# Tuning a minibinder against a bacterial peptidylprolyl isomerase

Target, a bacterial peptidylprolyl isomerase: MKITKDTIATVELKVANKLGQIIEKTDEPMALLIGGYGNTLPAVEAALEGQEKGFATTIELTPETGFGERDESLLITIPKKDFPPGVKVGGQIQIRQAKDGEEEPVADDGFHVFTVVKVKGDTVHLDGNHPLAGQHLKISVKVTDVRAASQEEVEHGHAHGDHGHHH

Starting binder: MKKIEDMRYYLDEDDDYYYVYYPADSDNADKFLDILFSMPPDAVDALDTSVEDGYIIIRINKKKHKKLRNFFMLLRLFGVPRR

This is the structural model for those sequences.
Amino acid sequence: MKITKDTIATVELKVANKLGQIIEKTDEPMALLIGGYGNTLPAVEAALEGQEKGFATTIELTPETGFGERDESLLITIPKKDFPPGVKVGGQIQIRQAKDGEEEPVADDGFHVFTVVKVKGDTVHLDGNHPLAGQHLKISVKVTDVRAASQEEVEHGHAHGDHGHHH
Amino acid sequence: MKKIEDMRYYLDEDDDYYYVYYPADSDNADKFLDILFSMPPDAVDALDTSVEDGYIIIRINKKKHKKLRNFFMLLRLFGVPRR
């Protein structure tokens, strides 16, 4: 079966920096719903389009095609009292905050993911950039299986671990 | 200094566990459940929940849910799955 919109590609994935240091890799193959659902990068989907089981490639990413440039305005500080006890560096928090001094209407829910980068006294320093923002990366992908997505997977916008069993 | 209007979740981990902190009175409960429902079905059996200091804390044993490493890897790389 060829990888196209509304197929599930099961892949082994590895992300490395330009020095060859492995940043992330799958422990076992993982299933991705293909078709612009946002389950992976557009560059990865483009490389897999029309390919079949056994295909392998390495994709070079710039910040523009990968995880974006760093934006220093996404570095913020928050009182430690506003966090759960035991907040530490490396934790992730999803929060909503006012973007400027004016109260602008938020058409969506306005939540953004931050990483804790420092805890100092009674303040917490947050970074709203993707952890790999500003980096040049290599992503290696190997396709181990391809199947059609179920109607539920398409409606939900992501792969389910129990393909072939509905309820 | 910035002000938090609302918090959906806080995620943390140690060598043995993933931890999800969820405000007990949050109106965003359905969105957190969307993350949980994107997990493999057998992960539900290994969830420990507790309530402390106004938070629901979900503790997930990494040894019982090896496939959850892929889920948390996807979360770190690509964000929350759609739905």

Every structure and binding outcome here is a prediction from a modeled interface, not a measurement.

## 1. Tyr9Asp + Tyr10Phe + Tyr55Ile

In the binder's first strand, Tyr9 pairs backbones with target Gln94, while Tyr10 nestles against target Pro84, Val87, Gly91, Gln92 and Ile93 and hydrogen-bonds to the Lys88 backbone. Binder Tyr55, in the fourth strand, also touches Pro84.

Predicted association is strongly disfavored relative to the starting binder, which remains the incumbent. The model cannot place the variant reliably. Aspartate is a poor strand former and phenylalanine lacks tyrosine's hydroxyl, but any of the three changes could be responsible.

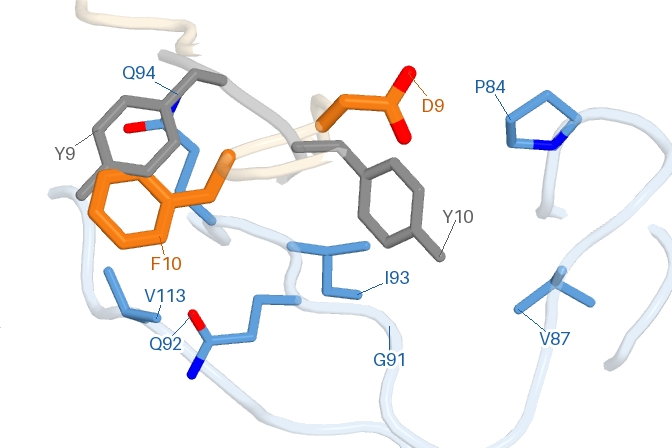
Tyr9Asp and Tyr10Phe near target Pro84, Val87, Ile93 and Gln94, with old side chains gray, new ones orange and target residues blue. The close-ups each come from a single predicted structure, whose polar contacts are dashed; the text follows the consensus of the predictions, so the two can differ.

## 2. Pro81Leu

Pro81, in the binder's C-terminal loop, rests against target His158.

Predicted affinity after Pro81Leu stands above the incumbent's, and this variant takes its place. Leu81 makes no lasting contact with the target, so the contacts do not explain the gain. Removing proline's backbone constraint may let the tail settle better.

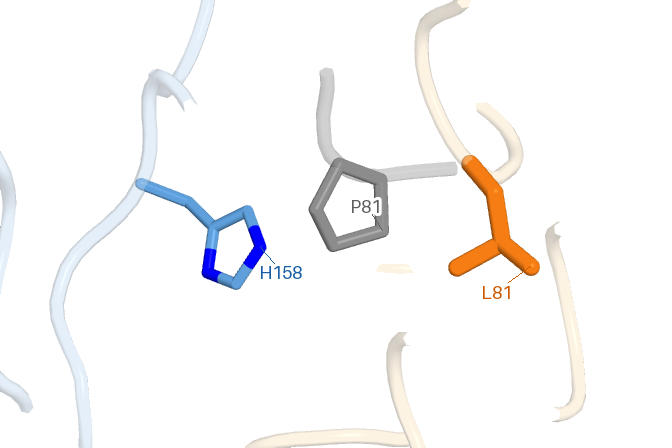
Pro81Leu beside target His158.

## 3. Asp12Phe

Asp12, late in the binder's first strand, lies against target Lys88.

The modeled interaction is essentially unaffected, and the incumbent stays. Phe12 also leans on Lys88, suggesting that this contact does not need a negative charge.

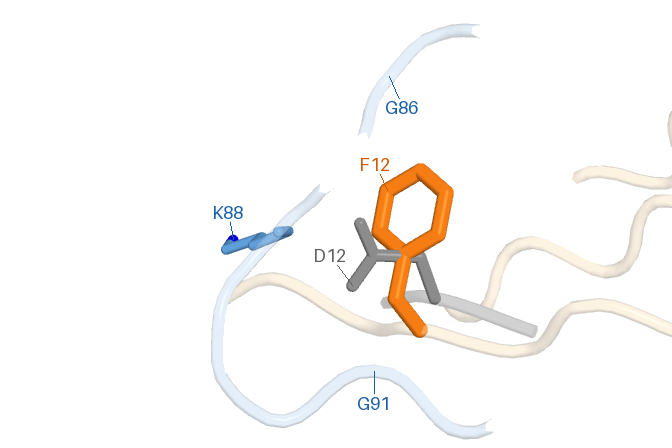
Asp12Phe near target Gly86, Lys88 and Gly91.

## 4. Lys2Thr

Lys2, in the binder's N-terminal loop, shares a backbone hydrogen bond with target Thr77.

Lys2Thr is predicted to be neutral for binding and is not kept. Threonine preserves the bond, which needs no particular side chain, and adds contacts with target Ile76, Ile78 and Gln97 to no evident advantage.

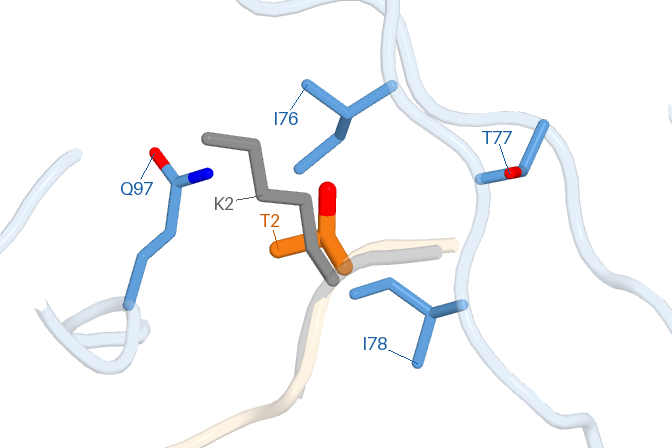
Lys2Thr among target Ile76, Thr77, Ile78 and Gln97.

## 5. Ile35Thr

Ile35, in the binder's first helix, has no persistent contact with the target.

With Ile35Thr, computed association is on par with the incumbent's, and the change is dropped. Threonine makes no stable contact either, which probably explains why a smaller, more polar side chain is tolerated.

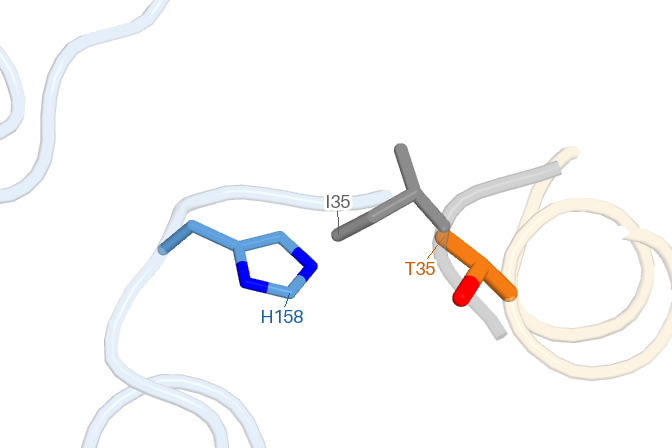
Ile35Thr with target His158.

## 6. Lys66His

Lys66, in the binder's second helix, only grazes target Glu28.

Expected affinity stands level with that of the incumbent, which is retained. His66 grazes Glu28 too. Although lysine and glutamate carry opposite charges, so marginal a contact apparently contributes little.

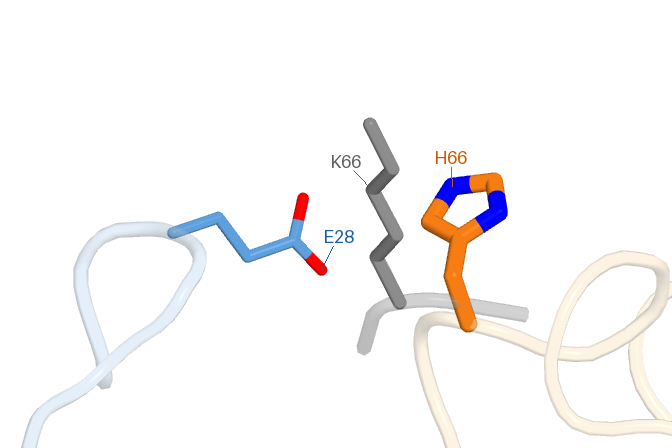
Lys66His near target Glu28.

## 7. Lys31His

Lys31, in the binder's first helix, forms a salt bridge with target Asp109 in the starting model but has no consistent partner in the incumbent.

The predicted interaction is largely unaffected, so Lys31 stays. Histidine merely brushes target Gln94, and the original salt bridge appears dispensable.

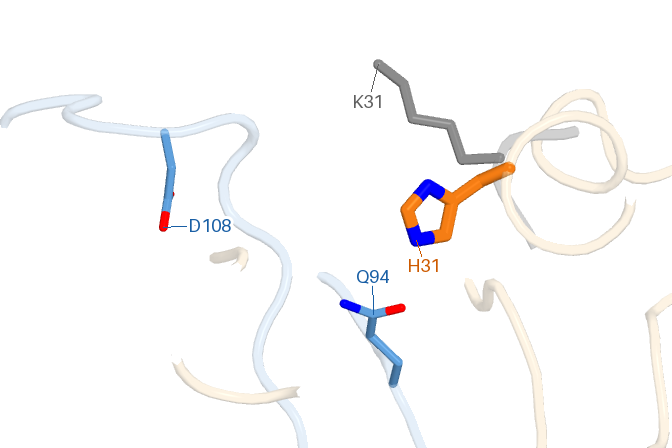
Lys31His near target Gln94 and Asp108.

## 8. Ile4Leu + Tyr10Leu + Leu11Lys

Binder Ile4, just before the first strand, contacts target Ile78, Asp82 and Ile95. Binder Tyr10 sits against target Pro84, Val87, Gly91 and Ile93 and bonds to the Lys88 backbone, while binder Leu11 pairs backbones with target Gln92 and rests on it.

This combination is predicted to be highly detrimental to binding and is rejected. No dependable pose emerges. As in variant 1, Tyr10 is replaced, so its ring and hydroxyl may matter, though neither variant tests it alone.

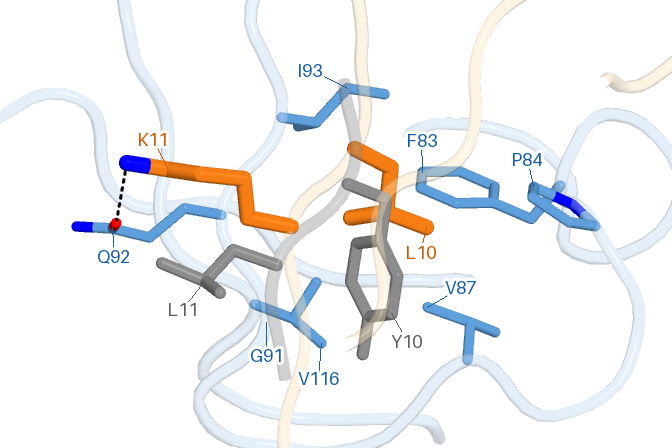
Tyr10Leu and Leu11Lys near target Phe83, Pro84, Val87, Gln92 and Ile93.

## 9. Leu11Pro

Binder Leu11 continues the pairing between the first strand and the target, through backbone hydrogen bonding and packing with target Gln92.

For the binder carrying Leu11Pro, modeled association is disfavored, and the incumbent stands. Pro11 loses Gln92 and only skims target Gly91. The binder shifts, and its N-terminus lets go of target Thr77 and Thr123. Proline has no amide hydrogen to donate and fits strands poorly, which likely disrupts the pairing.

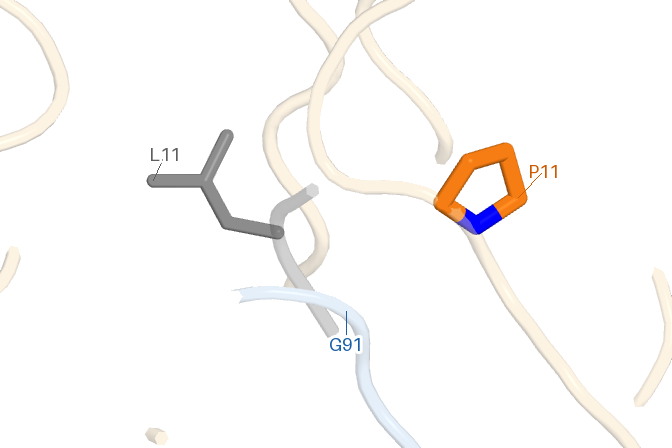
Leu11Pro near target Gly91, with the old binder laid onto the new pose.

## 10. Met7Tyr

Met7, midway along the binder's first strand, packs against target Ile93 and Ile95.

Predicted affinity falls below the incumbent's, so methionine is retained. Tyr7 keeps Ile93 but loses Ile95. Nearby, binder Glu5 loses its salt bridge to target Arg96, while binder Arg8 gains a hydrogen bond to target Gln94. Flexible methionine probably fits this hydrophobic patch better than a rigid ring with a polar tip.

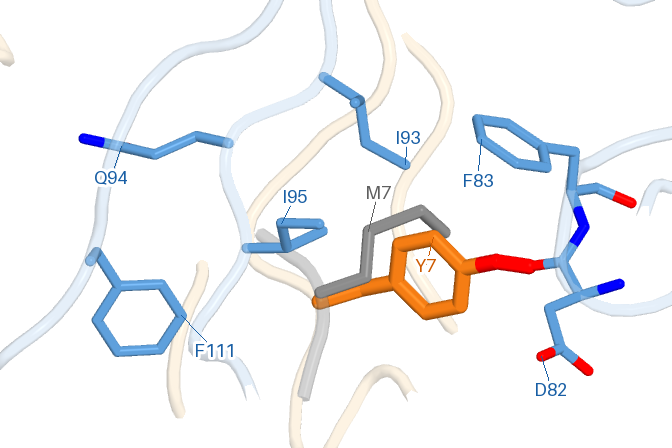
Met7Tyr near target Phe83, Ile93 and Ile95.

## 11. Asp12Thr + Leu75Ile + Gly79Tyr

Binder Asp12 lies against target Lys88. Leu75, in the binder's second helix, hardly reaches target Gln92, and Gly79, in the following loop, has no regular partner.

The modeled interaction benefits greatly, and this variant becomes the incumbent with all three changes. Tyr79 packs against target Gln92, Val113 and His130, the Ile75 backbone hydrogen-bonds to Gln92, and Thr12 touches the target only lightly. Binder Arg76 gives up its backbone bond to His130. An aromatic ring filling space that glycine left empty is a plausible source of the gain, but the changes are not separated.

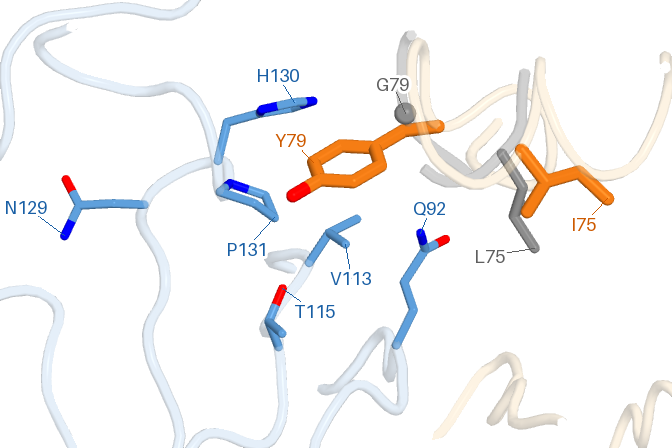
Leu75Ile and Gly79Tyr near target Gln92, Val113 and His130.

## 12. Val80Ala

Val80, next to Tyr79 in the binder's tail, contacts target Asn39 and His158.

Val80Ala is predicted to be detrimental to binding and is discarded. Alanine holds neither contact, and binder Ile35 and Met39 lose target His156 and His160, respectively. Valine's branched side chain may help hold the target's histidine-rich end against the binder.

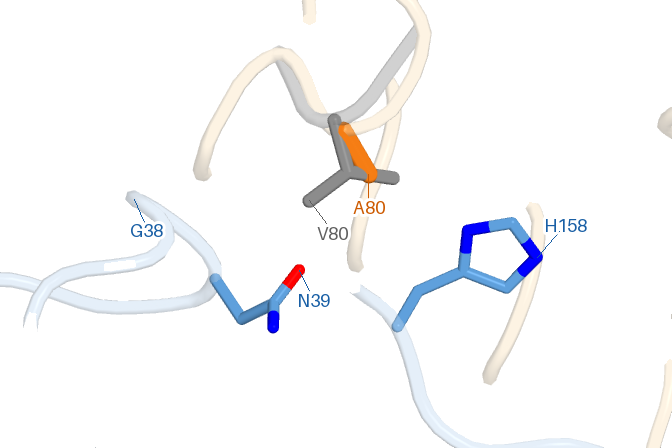
Val80Ala near target Gly38, Asn39 and His158.

## 13. Asp6Asn + Pro41Leu + Leu77His

Asp6, in the binder's first strand, makes a backbone bond and a salt bridge with target Arg96 and touches Phe111. Binder Pro41, in a loop, has no settled contact. Leu77, in the binder's second helix, packs against target Glu24 and Phe67, and its backbone bonds to His130.

Computed association is heavily disfavored, leaving the incumbent in place. The pose shifts. Asn6 loses only the salt bridge, and Leu41 still has no partner. His77 hydrogen-bonds to Glu24 but loses Phe67 and His130. Lost charge pairing and lost hydrophobic packing could both contribute.

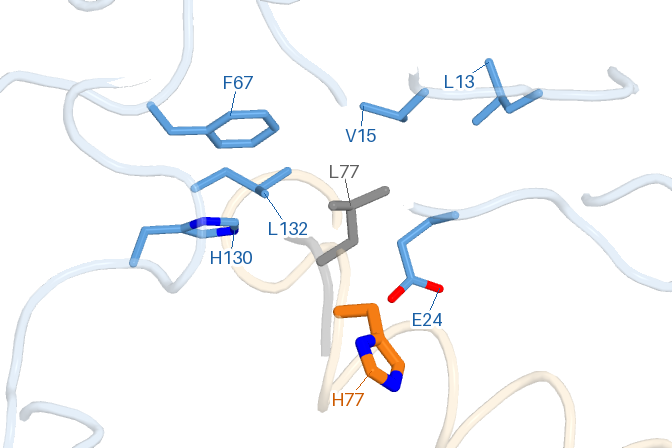
Leu77His among target Val15, Glu24, Phe67 and His130.

## 14. Glu5Lys

Glu5 opens the binder's first strand, forming a backbone bond and a salt bridge with target Arg96 and touching Gln97 and Ala98.

Predicted affinity stays level with the incumbent's, and the change is not adopted. Lys5 loses the salt bridge and Gln97 but keeps the backbone bond and packs against Arg96 and Ala98. Tolerance of a charge reversal suggests that the backbone matters most here.

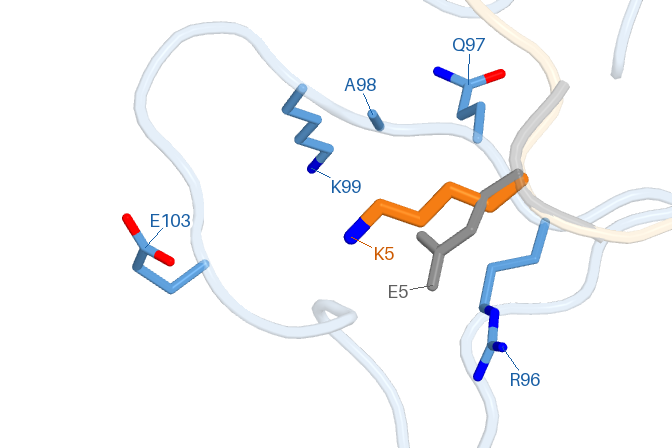
Glu5Lys near target Arg96, Gln97 and Ala98.

## 15. Glu5Lys + Ser38Asp + Tyr79Gly

Binder Glu5 engages target Arg96, Gln97 and Ala98. Ser38, in the binder's first helix, touches target His160, and binder Tyr79 lies against target Gln92, Val113 and His130.

The predicted interaction suffers severely, and the incumbent is kept. Lys5 retains its backbone bond, Asp38 only brushes target His156, His158 and His160, and Gly79 holds none of tyrosine's contacts. Since Glu5Lys alone is neutral, suspicion falls on the missing ring, the new charge at position 38, or both.

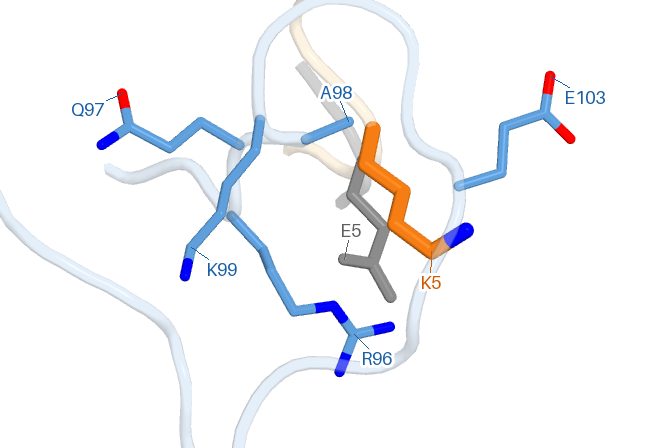
Glu5Lys with target Arg96, Gln97, Ala98 and Lys99.

## 16. Lys3Val + Phe71Ser + Tyr79Asn

Lys3, in the binder's N-terminal loop, shares a backbone bond with target Ala98. Phe71, in the binder's second helix, rests on target His158, and binder Tyr79 contacts target Gln92, Val113 and His130.

Together, these changes are predicted to be detrimental to binding, and none is kept. Val3 preserves the backbone bond, but Ser71 loses His158, and Asn79 loses Val113 while scarcely reaching Gln92 and His130. Removing either aromatic ring could account for the decline.

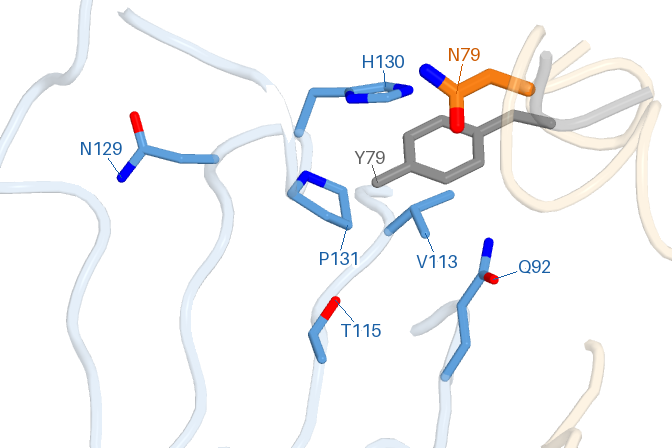
Tyr79Asn near target Gln92, Val113 and His130.

## What the target asks of a binder

The best design is variant 11, which carries Asp12Thr + Leu75Ile + Gly79Tyr + Pro81Leu. It is confidently modeled and predicted to bind far better than the starting binder.

Final binder: MKKIEDMRYYLTEDDDYYYVYYPADSDNADKFLDILFSMPPDAVDALDTSVEDGYIIIRINKKKHKKLRNFFMLIRLFYVLRR

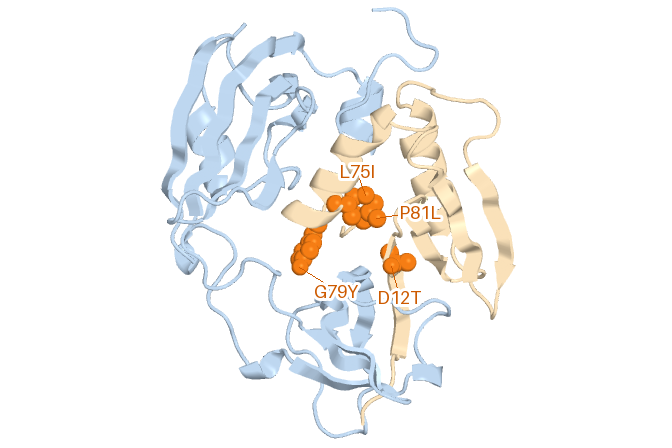
The final complex, with the target pale blue, the binder pale orange and side chains that differ from the start as orange spheres.

The predictions favor an unbroken strand at binder positions 5 to 11, paired with target Gln92, Gln94 and Arg96. Along it, they favor flexible, hydrophobic Met7 against target Ile93 and Ile95. Tyr10, beside target Pro84 and Val87, and Asp6, facing target Arg96, also seem worth keeping, although both are changed only in combinations.

The second helix and tail supply another contact surface. Here the models favor branched Val80 against target Asn39 and His158, and leucine over proline at 81. Less directly, they support aromatic Tyr79 against target Gln92, Val113 and His130, hydrophobic Leu77 against target Phe67, and Phe71 against target His158.

Binder positions 2, 5, 12, 31, 35 and 66 tolerate the single changes tried. The predictions argue against proline at 11, tyrosine at 7 and alanine at 80, and more tentatively against stripping the rings from positions 10, 71 and 79.